Target, a ubiquitin-like domain-containing protein from the Terrabacteria group: MSATATPSKVRLFLEDHTGNKRREARVAAEAPVRELVPAVITALGLPTTDPRGRPQHYHLAYENRQLQMEETLEAAGVVEGATLTVVPEMTAG

Starting nanobody: QVQLQESGGGSVQAGGSLKLSCAASGRTISNYAMGWFRQAPGQDREFVATIEPGGNTFYADSVKGRFTISRDNAKNTGYLQMNSLKPEDTAVYYCAADRERLGRLSSDADYWGQGTQVTVSS

The site combines a helical stretch of the target (Glu35, Leu36, Ala39, Thr42, Ala43), strand residues (Lys9, Leu14, Arg23 and Ala25 through Ala28) and loop residues (Pro7, Ser8, Ala31). Numbering is sequential along each chain, with no antibody scheme. All structures and binding effects here come from computation, not experiment. Each design is compared with its parent, the best design up to that point.

## Design 1

What do Y59W and S106F do, when the binder's Tyr59 in CDR2 grazes target Glu35 and its Ser106 in CDR3 rests against target Ser8 and Ala28?

The design is expected to be a much weaker binder. No reliable pose emerges. A phenyl ring may be too bulky at 106, though either mutation could be responsible.

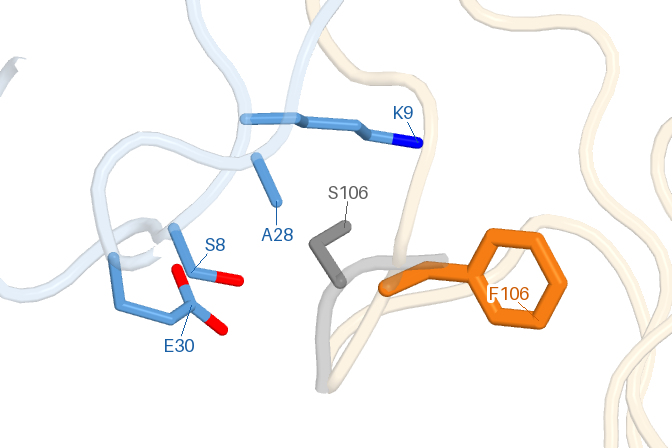
S106F laid onto the parent's pose near target Ser8, Lys9, Ala28 and Glu30, with the old side chain gray, the new one orange and the target blue. Dashes in these pictures mark polar contacts in a single prediction; the description keeps to bonds found in a majority of the models.

## Design 2

The binder's Phe58 lies against target Glu35, and its Arg101 against Lys9 and Arg26. Its Leu102 covers Ala25, Ala39 and Ala43 and hydrogen-bonds to Arg26, backbone to backbone. How do F58Y, R101N and L102S fare?

They underperform in silico, and the binder cannot be placed with confidence. Serine probably leaves the greasy alanine patch uncovered.

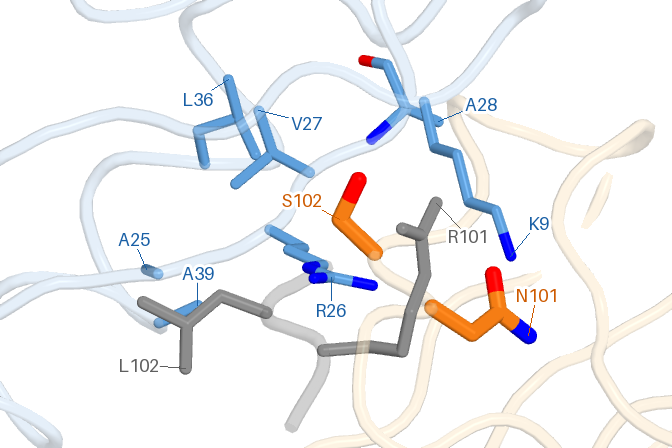
L102S and R101N on the parent's pose, near target Lys9, Ala25, Arg26 and Ala39.

## Design 3

In CDR3, Glu100 pairs its backbone with target Arg26, and Ala109 brushes target Lys9. What follows from E100Q and A109D?

Much weaker binding is predicted, with no dependable pose. Removing an acid near the basic strand may hurt, as may adding one beside Asp108 and Asp110 of the binder.

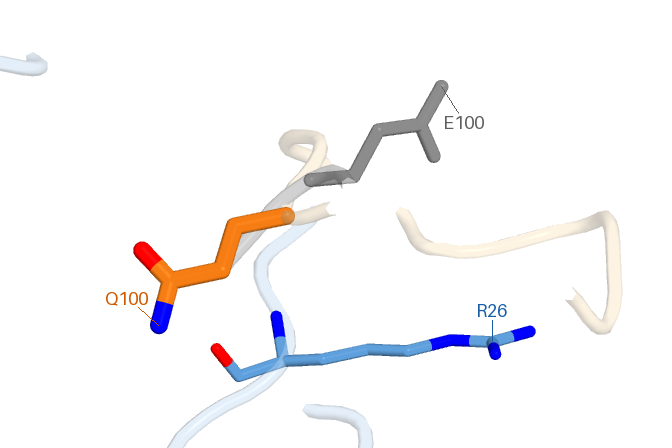
E100Q on the parent's pose, beside target Arg26.

## Design 4

The binder's Glu52 and Asn56, both in CDR2, only skim target Ala39 and Thr42, respectively. What is the effect of E52D with N56I?

This design outperforms in silico and becomes the parent. Ile56 settles against Ala39 and Thr42, while Asp52 stays marginal. Binder Lys64 also no longer sits close to the like-charged target Arg34. Nonpolar packing on the helix may help, but neither mutation is tested alone.

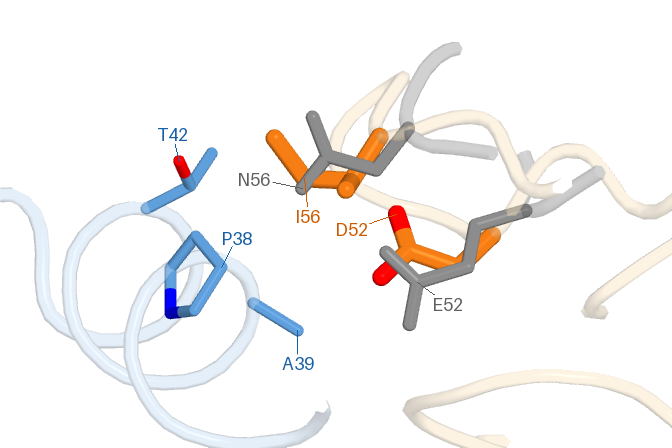
N56I and E52D beside target Pro38, Ala39 and Thr42.

## Design 5

Binder Asp52 and Gly54 make only glancing contact with target Ala39 and Thr42. How does the design respond to D52R and G54L?

It underperforms badly in silico and has no trustworthy pose. Larger side chains may crowd the helix, or the CDR2 turn may need glycine's flexibility.

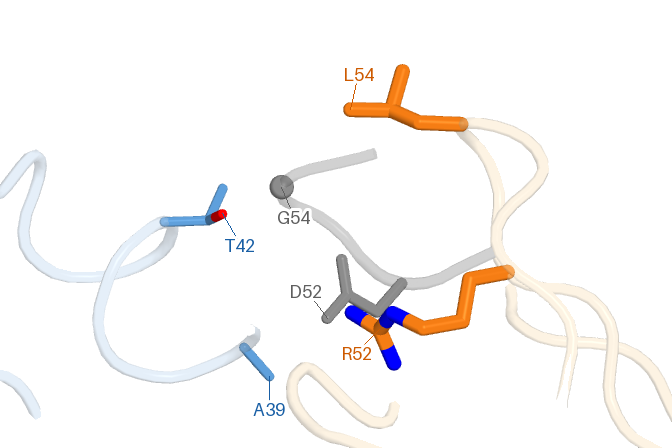
D52R and G54L near target Ala39 and Thr42.

## Design 6

The binder's Ile29 in CDR1 and Pro53 in CDR2 have no lasting contact with the target, while its Glu100 bonds to the Arg26 backbone. What comes of I29L, P53S and E100D?

The design is expected to be a stronger binder, and all three mutations carry forward. Asp100 keeps the backbone bond, and Leu29 and Ser53 remain off the interface. The contacts do not explain the gain.

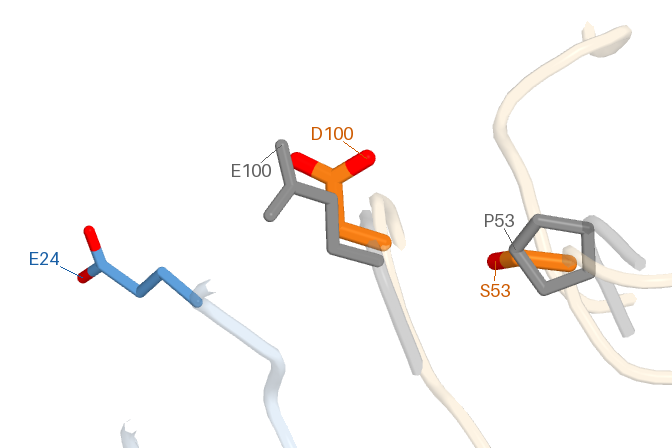
E100D and P53S, shown with target Glu24.

## Design 7

Binder Gly54 is at the edge of target Thr42, Leu102 covers Ala25 and Ala43, and Asp108 nestles against Ser8 and Lys9, hydrogen-bonding to the latter. What do G54W, L102V and D108L bring?

The prediction is a weaker binder. Trp54 lies on Thr42 and Ala43, and Val102 meets Leu14, Ala25, Ala39 and Val40, but Leu108 leaves the target. The new packing may not repay the lost hold on Lys9.

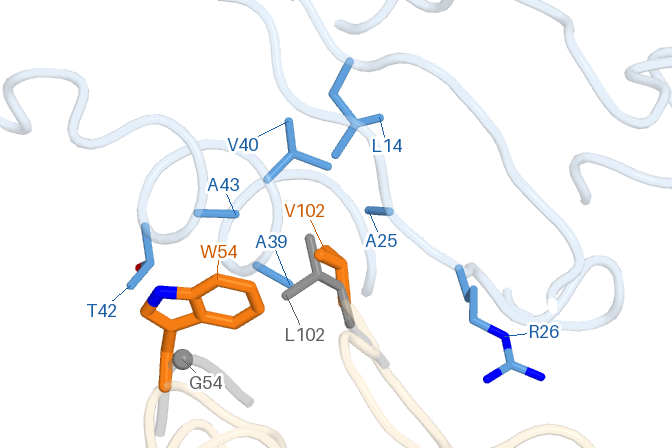
L102V and G54W among target Leu14, Ala25, Ala39, Val40, Thr42 and Ala43.

## Design 8

With binder Ile56 against target Thr42 and Asp108 against Ser8 and Lys9, what happens with I56L and D108V?

The design underperforms by a wide margin in silico, and its pose is uncertain. The swap at 56 is conservative, so suspicion falls on a nonpolar valine replacing an acid beside a lysine.

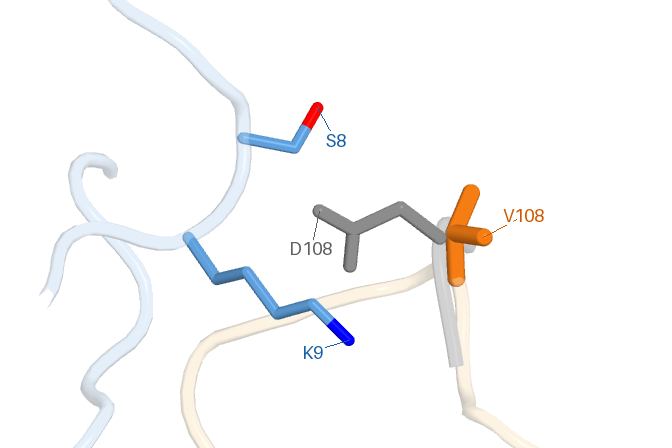
D108V on the parent's pose, beside target Ser8 and Lys9.

## Design 9

The binder's Gly54 hardly reaches target Thr42, and its Phe58 leans on Glu35. Where do G54N and F58I lead?

They give what is expected to be a weaker binder. Ile58 still meets Glu35, but Asn54 finds no partner. Binder Asp61 gains a salt bridge to target Arg34, while Asp98 loses one to Arg26 and Ile56 leaves Thr42. The CDR2 changes may disturb how both loops sit.

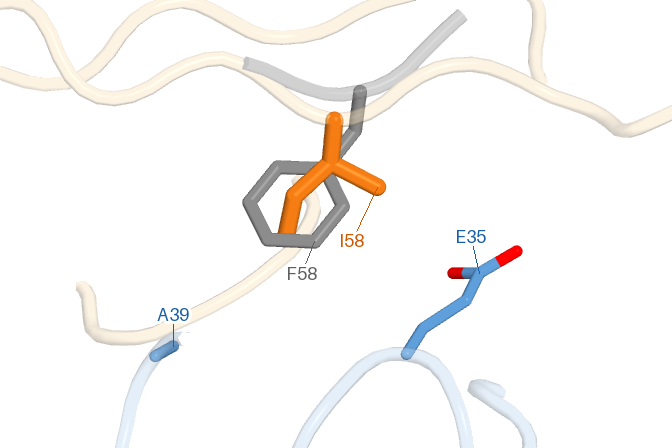
F58I beside target Glu35 and Ala39.

## Design 10

Binder Ile56 touches target Thr42, and Arg101 lies along Lys9, Arg26 and Val27, its positive charge close to the lysine's. How do I56G and R101V compare with the parent?

They outperform it in silico, and both are kept. Gly56 makes no stable contact and Val101 only grazes Arg26, yet binder Phe58 now reaches Ala39, Arg104 reaches Ala31 and Ser106 reaches Ala28. Relief of charge repulsion is a plausible reason, though the mutations are not separated. The Ile56 contact appears dispensable.

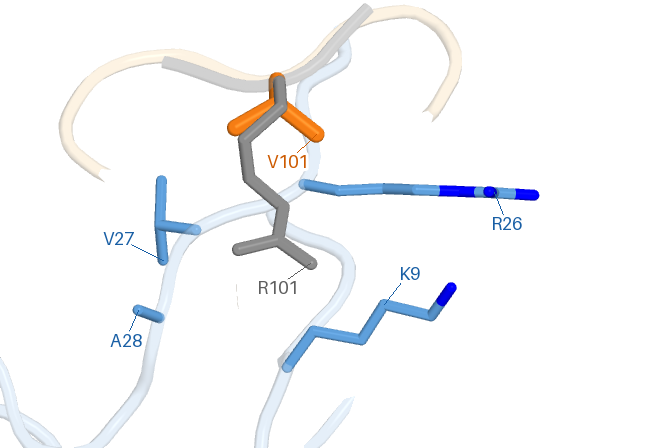
R101V near target Lys9, Arg26, Val27 and Ala28.

## Design 11

The binder's Asp108 sits against target Ser8 and Lys9, and its Asp110 forms salt bridges with Lys9 and Arg26. What results from D108Y and D110Q?

A far weaker binder is expected, and no convincing pose is found. Neutralizing both acids likely removes much of the attraction to this positive patch.

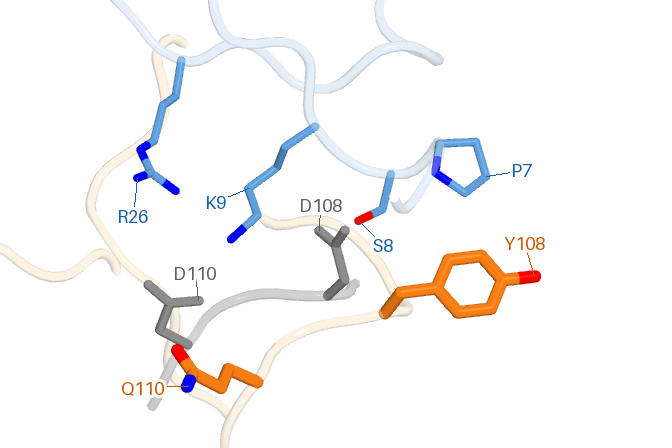
D108Y and D110Q near target Pro7, Ser8, Lys9 and Arg26.

## Design 12

Binder Arg99 sits near the like-charged target Arg26, and Ser106 contacts Ser8, Lys9 and Ala28. What about R99W with S106Q?

The design performs about the same in silico, so the parent stays. Trp99 hydrogen-bonds to Arg26 through its backbone, and Gln106 keeps only Ala28. Binder Asp100 gains a salt bridge to Arg23, and Asp108 trades its packing and backbone bond with Lys9 for a salt bridge. Gains and losses seem to cancel.

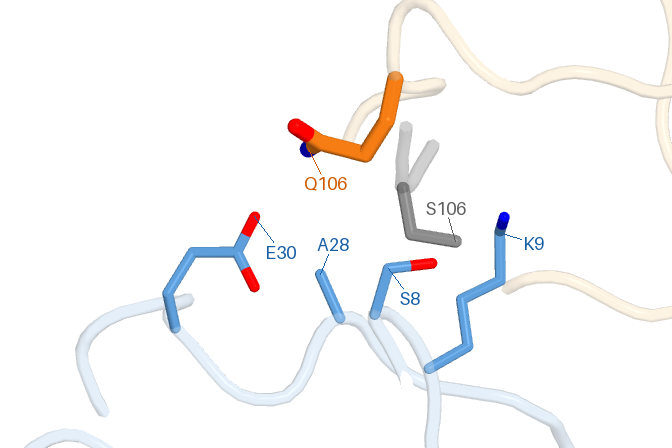
S106Q near target Ser8, Lys9, Ala28 and Glu30.

## Design 13

The binder's Gly54 and Ala109 lightly touch target Thr42 and Lys9, respectively, and its Arg99 is near Arg26. How do G54Y, R99K and A109V turn out?

The design underperforms in silico. Tyr54 lies against Arg23 and Ala43, Lys99 makes a backbone bond to Arg26, and Val109 remains peripheral. Binder Leu102 shifts from Ala25 and Ala43 to Val27, Ala39 and Val40, perhaps displaced by the tyrosine.

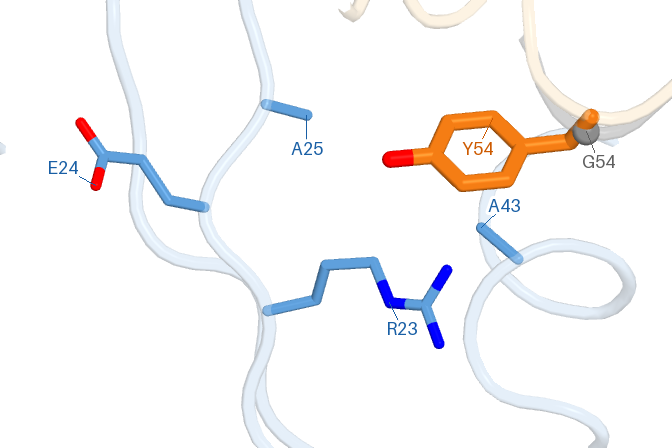
G54Y beside target Arg23, Glu24, Ala25 and Ala43.

## Design 14

Binder Ser53 just brushes target Arg23, while Leu102 covers Ala25 and Ala43 and bonds to the Arg26 backbone. What do S53K and L102F change?

The result is expected to be a much weaker binder. Lys53 has no steady partner. Phe102 adds Leu14, Val27 and Ala39 to leucine's contacts, but binder Asp100 loses its backbone bond to Arg26 and Phe58 leaves Ala39. The ring may wedge the surfaces apart, and a lysine near Arg23 may add repulsion.

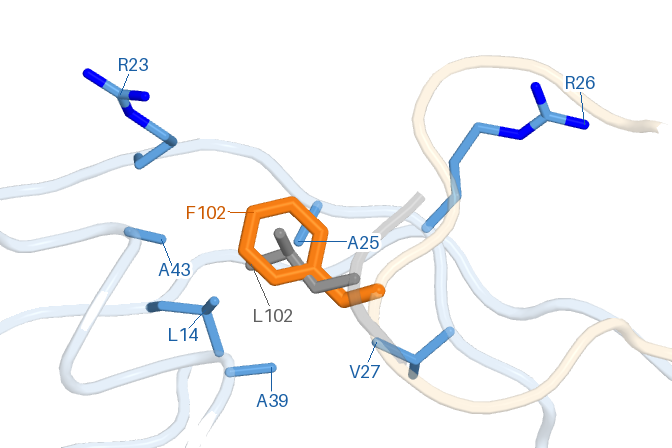
L102F among target Leu14, Ala25, Arg26, Val27, Ala39 and Ala43.

## Design 15

The binder's Arg104 stretches over target Ala28 and Ala31 to a salt bridge with Glu35, and its Ala109 skims Lys9. What is the outcome of R104N and A109V?

The design strongly underperforms in silico. Asn104 loses hold of the target, and Val109 stays marginal. The pose shifts, taking binder Phe58 off Glu35 and Ser106 off Ser8 and Ala28. Short, neutral asparagine probably cannot replace arginine as an anchor.

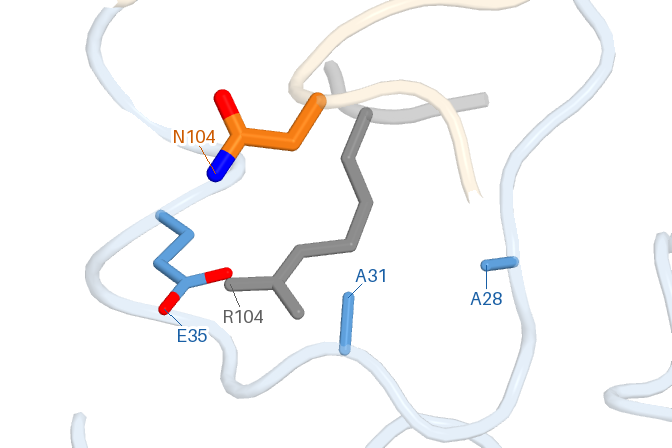
R104N near target Ala28, Ala31 and Glu35.

## Design 16

Given binder Leu102 on target Ala25 and Ala43, and Ser106 on Ser8, Lys9 and Ala28, how do L102T and S106F perform?

Predicted binding is far weaker, with no reliable placement. Threonine may be too short and polar for the alanine patch, and Phe106 is again a suspect.

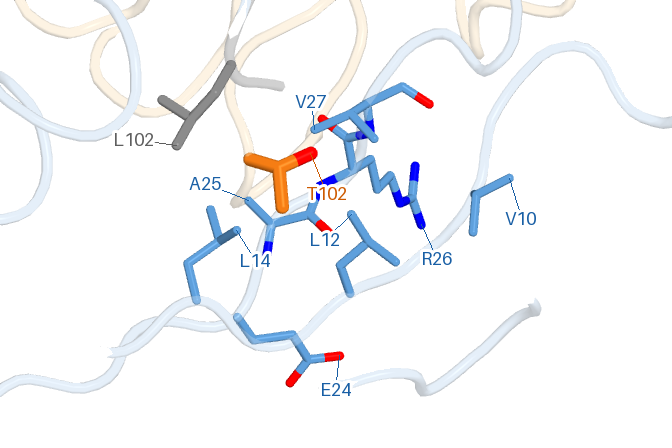
L102T on the parent's pose, near target Leu14, Ala25, Arg26 and Val27.

## Design 17

Binder Arg99 neighbors target Arg26, Leu102 rests on Ala25 and Ala43, and Leu105 has no regular target contact. What follows R99S, L102H and L105A?

The design underperforms heavily in silico and finds no credible pose. A polar ring at 102 likely suits the nonpolar patch poorly, although the other mutations may contribute.

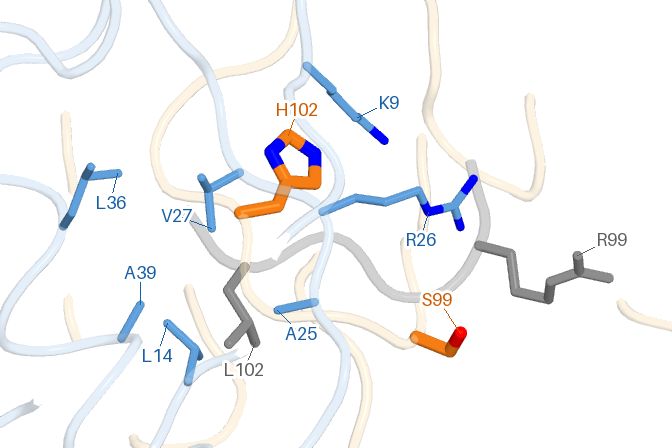
L102H and R99S near target Leu14, Ala25, Arg26, Val27 and Ala39.

## Design 18

The binder's Asp100 pairs with the target Arg26 backbone, Ser106 touches Ser8, Lys9 and Ala28, and Asp108 contacts Ser8 and Lys9. What do D100S, S106G and D108S do?

The design is expected to be a weaker binder. Ser100 and Ser108 keep their backbone bonds to Arg26 and Lys9, but packing at 106 and 108 fades, and binder Arg104 no longer lies against Ala31 and Glu35. The side chains seem to matter even where the backbone makes the bond.

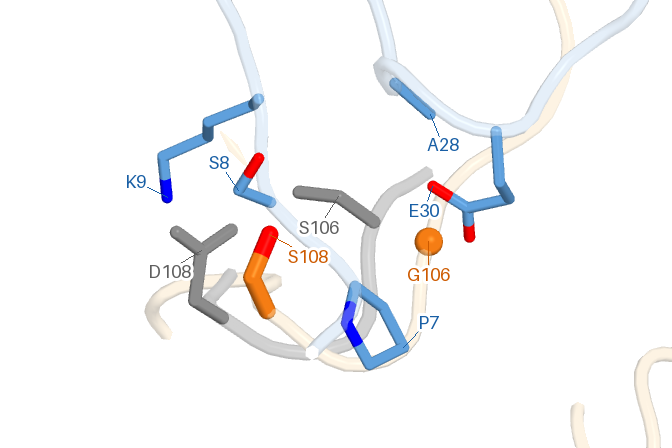
D108S and S106G near target Ser8, Lys9, Ala28 and Glu30.

## Design 19

Binder Gly54 and Gly103 graze target Thr42 and Ala39, respectively, and Arg104 bridges to Glu35. How do G54D, G103L and R104P fare?

They underperform sharply in silico, leaving the pose unresolved. Proline cannot form the salt bridge, and replacing a glycine next to it may also distort CDR3.

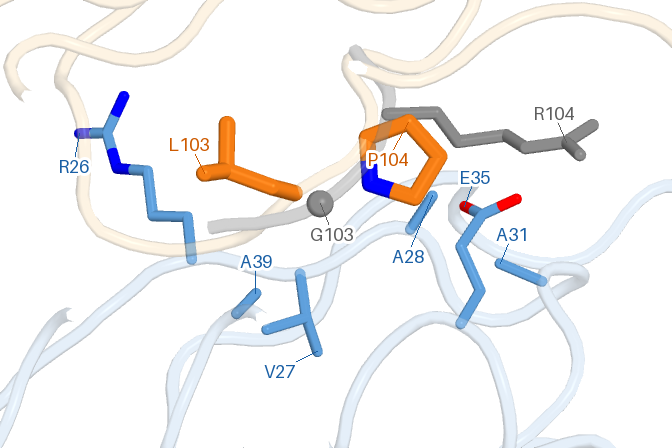
R104P and G103L on the parent's pose, near target Ala28, Ala31, Glu35 and Ala39.

## What the target wants

Design 10 is the best overall, differing from the start by I29L, E52D, P53S, N56G, E100D and R101V. It is expected to be a much stronger binder than the starting nanobody, with moderate confidence in the modelled interface.

Its sequence: QVQLQESGGGSVQAGGSLKLSCAASGRTLSNYAMGWFRQAPGQDREFVATIDSGGGTFYADSVKGRFTISRDNAKNTGYLQMNSLKPEDTAVYYCAADRDVLGRLSSDADYWGQGTQVTVSS

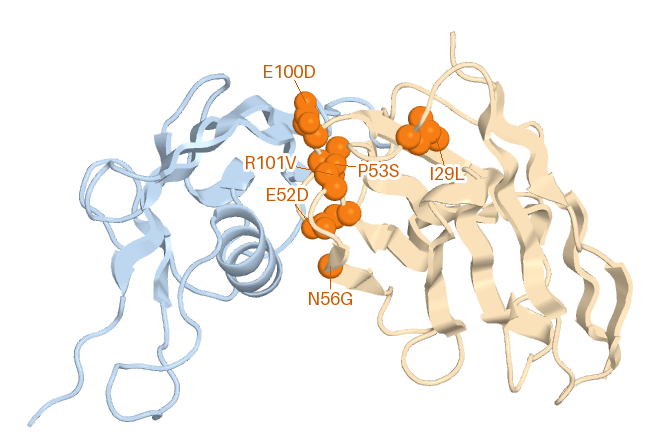
The final complex, with the target pale blue, the binder pale orange and side chains that differ from the start as orange spheres.

Every design changes several residues, so preferences at single positions are inferences. The predictions favor an acidic CDR3 facing target Lys9 and Arg26, with binder Asp98 and Asp110 forming salt bridges, Asp108 against Ser8 and Lys9, and Asp100 pairing with the Arg26 backbone. Valine is favored over arginine at binder position 101.

At the target's helix and neighboring strand, the predictions favor binder Leu102 on Ala25 and Ala43, Arg104 reaching across Ala28 and Ala31 to Glu35, and Phe58 against Glu35 and Ala39. Serine suits 106, where glutamine appears tolerated.

The predictions argue against removing the CDR3 acids or Arg104, putting phenylalanine at 106, replacing Gly54, or exchanging Leu102 for a smaller, polar or aromatic residue. Added bulk can touch more of this target and still give weaker predicted binding.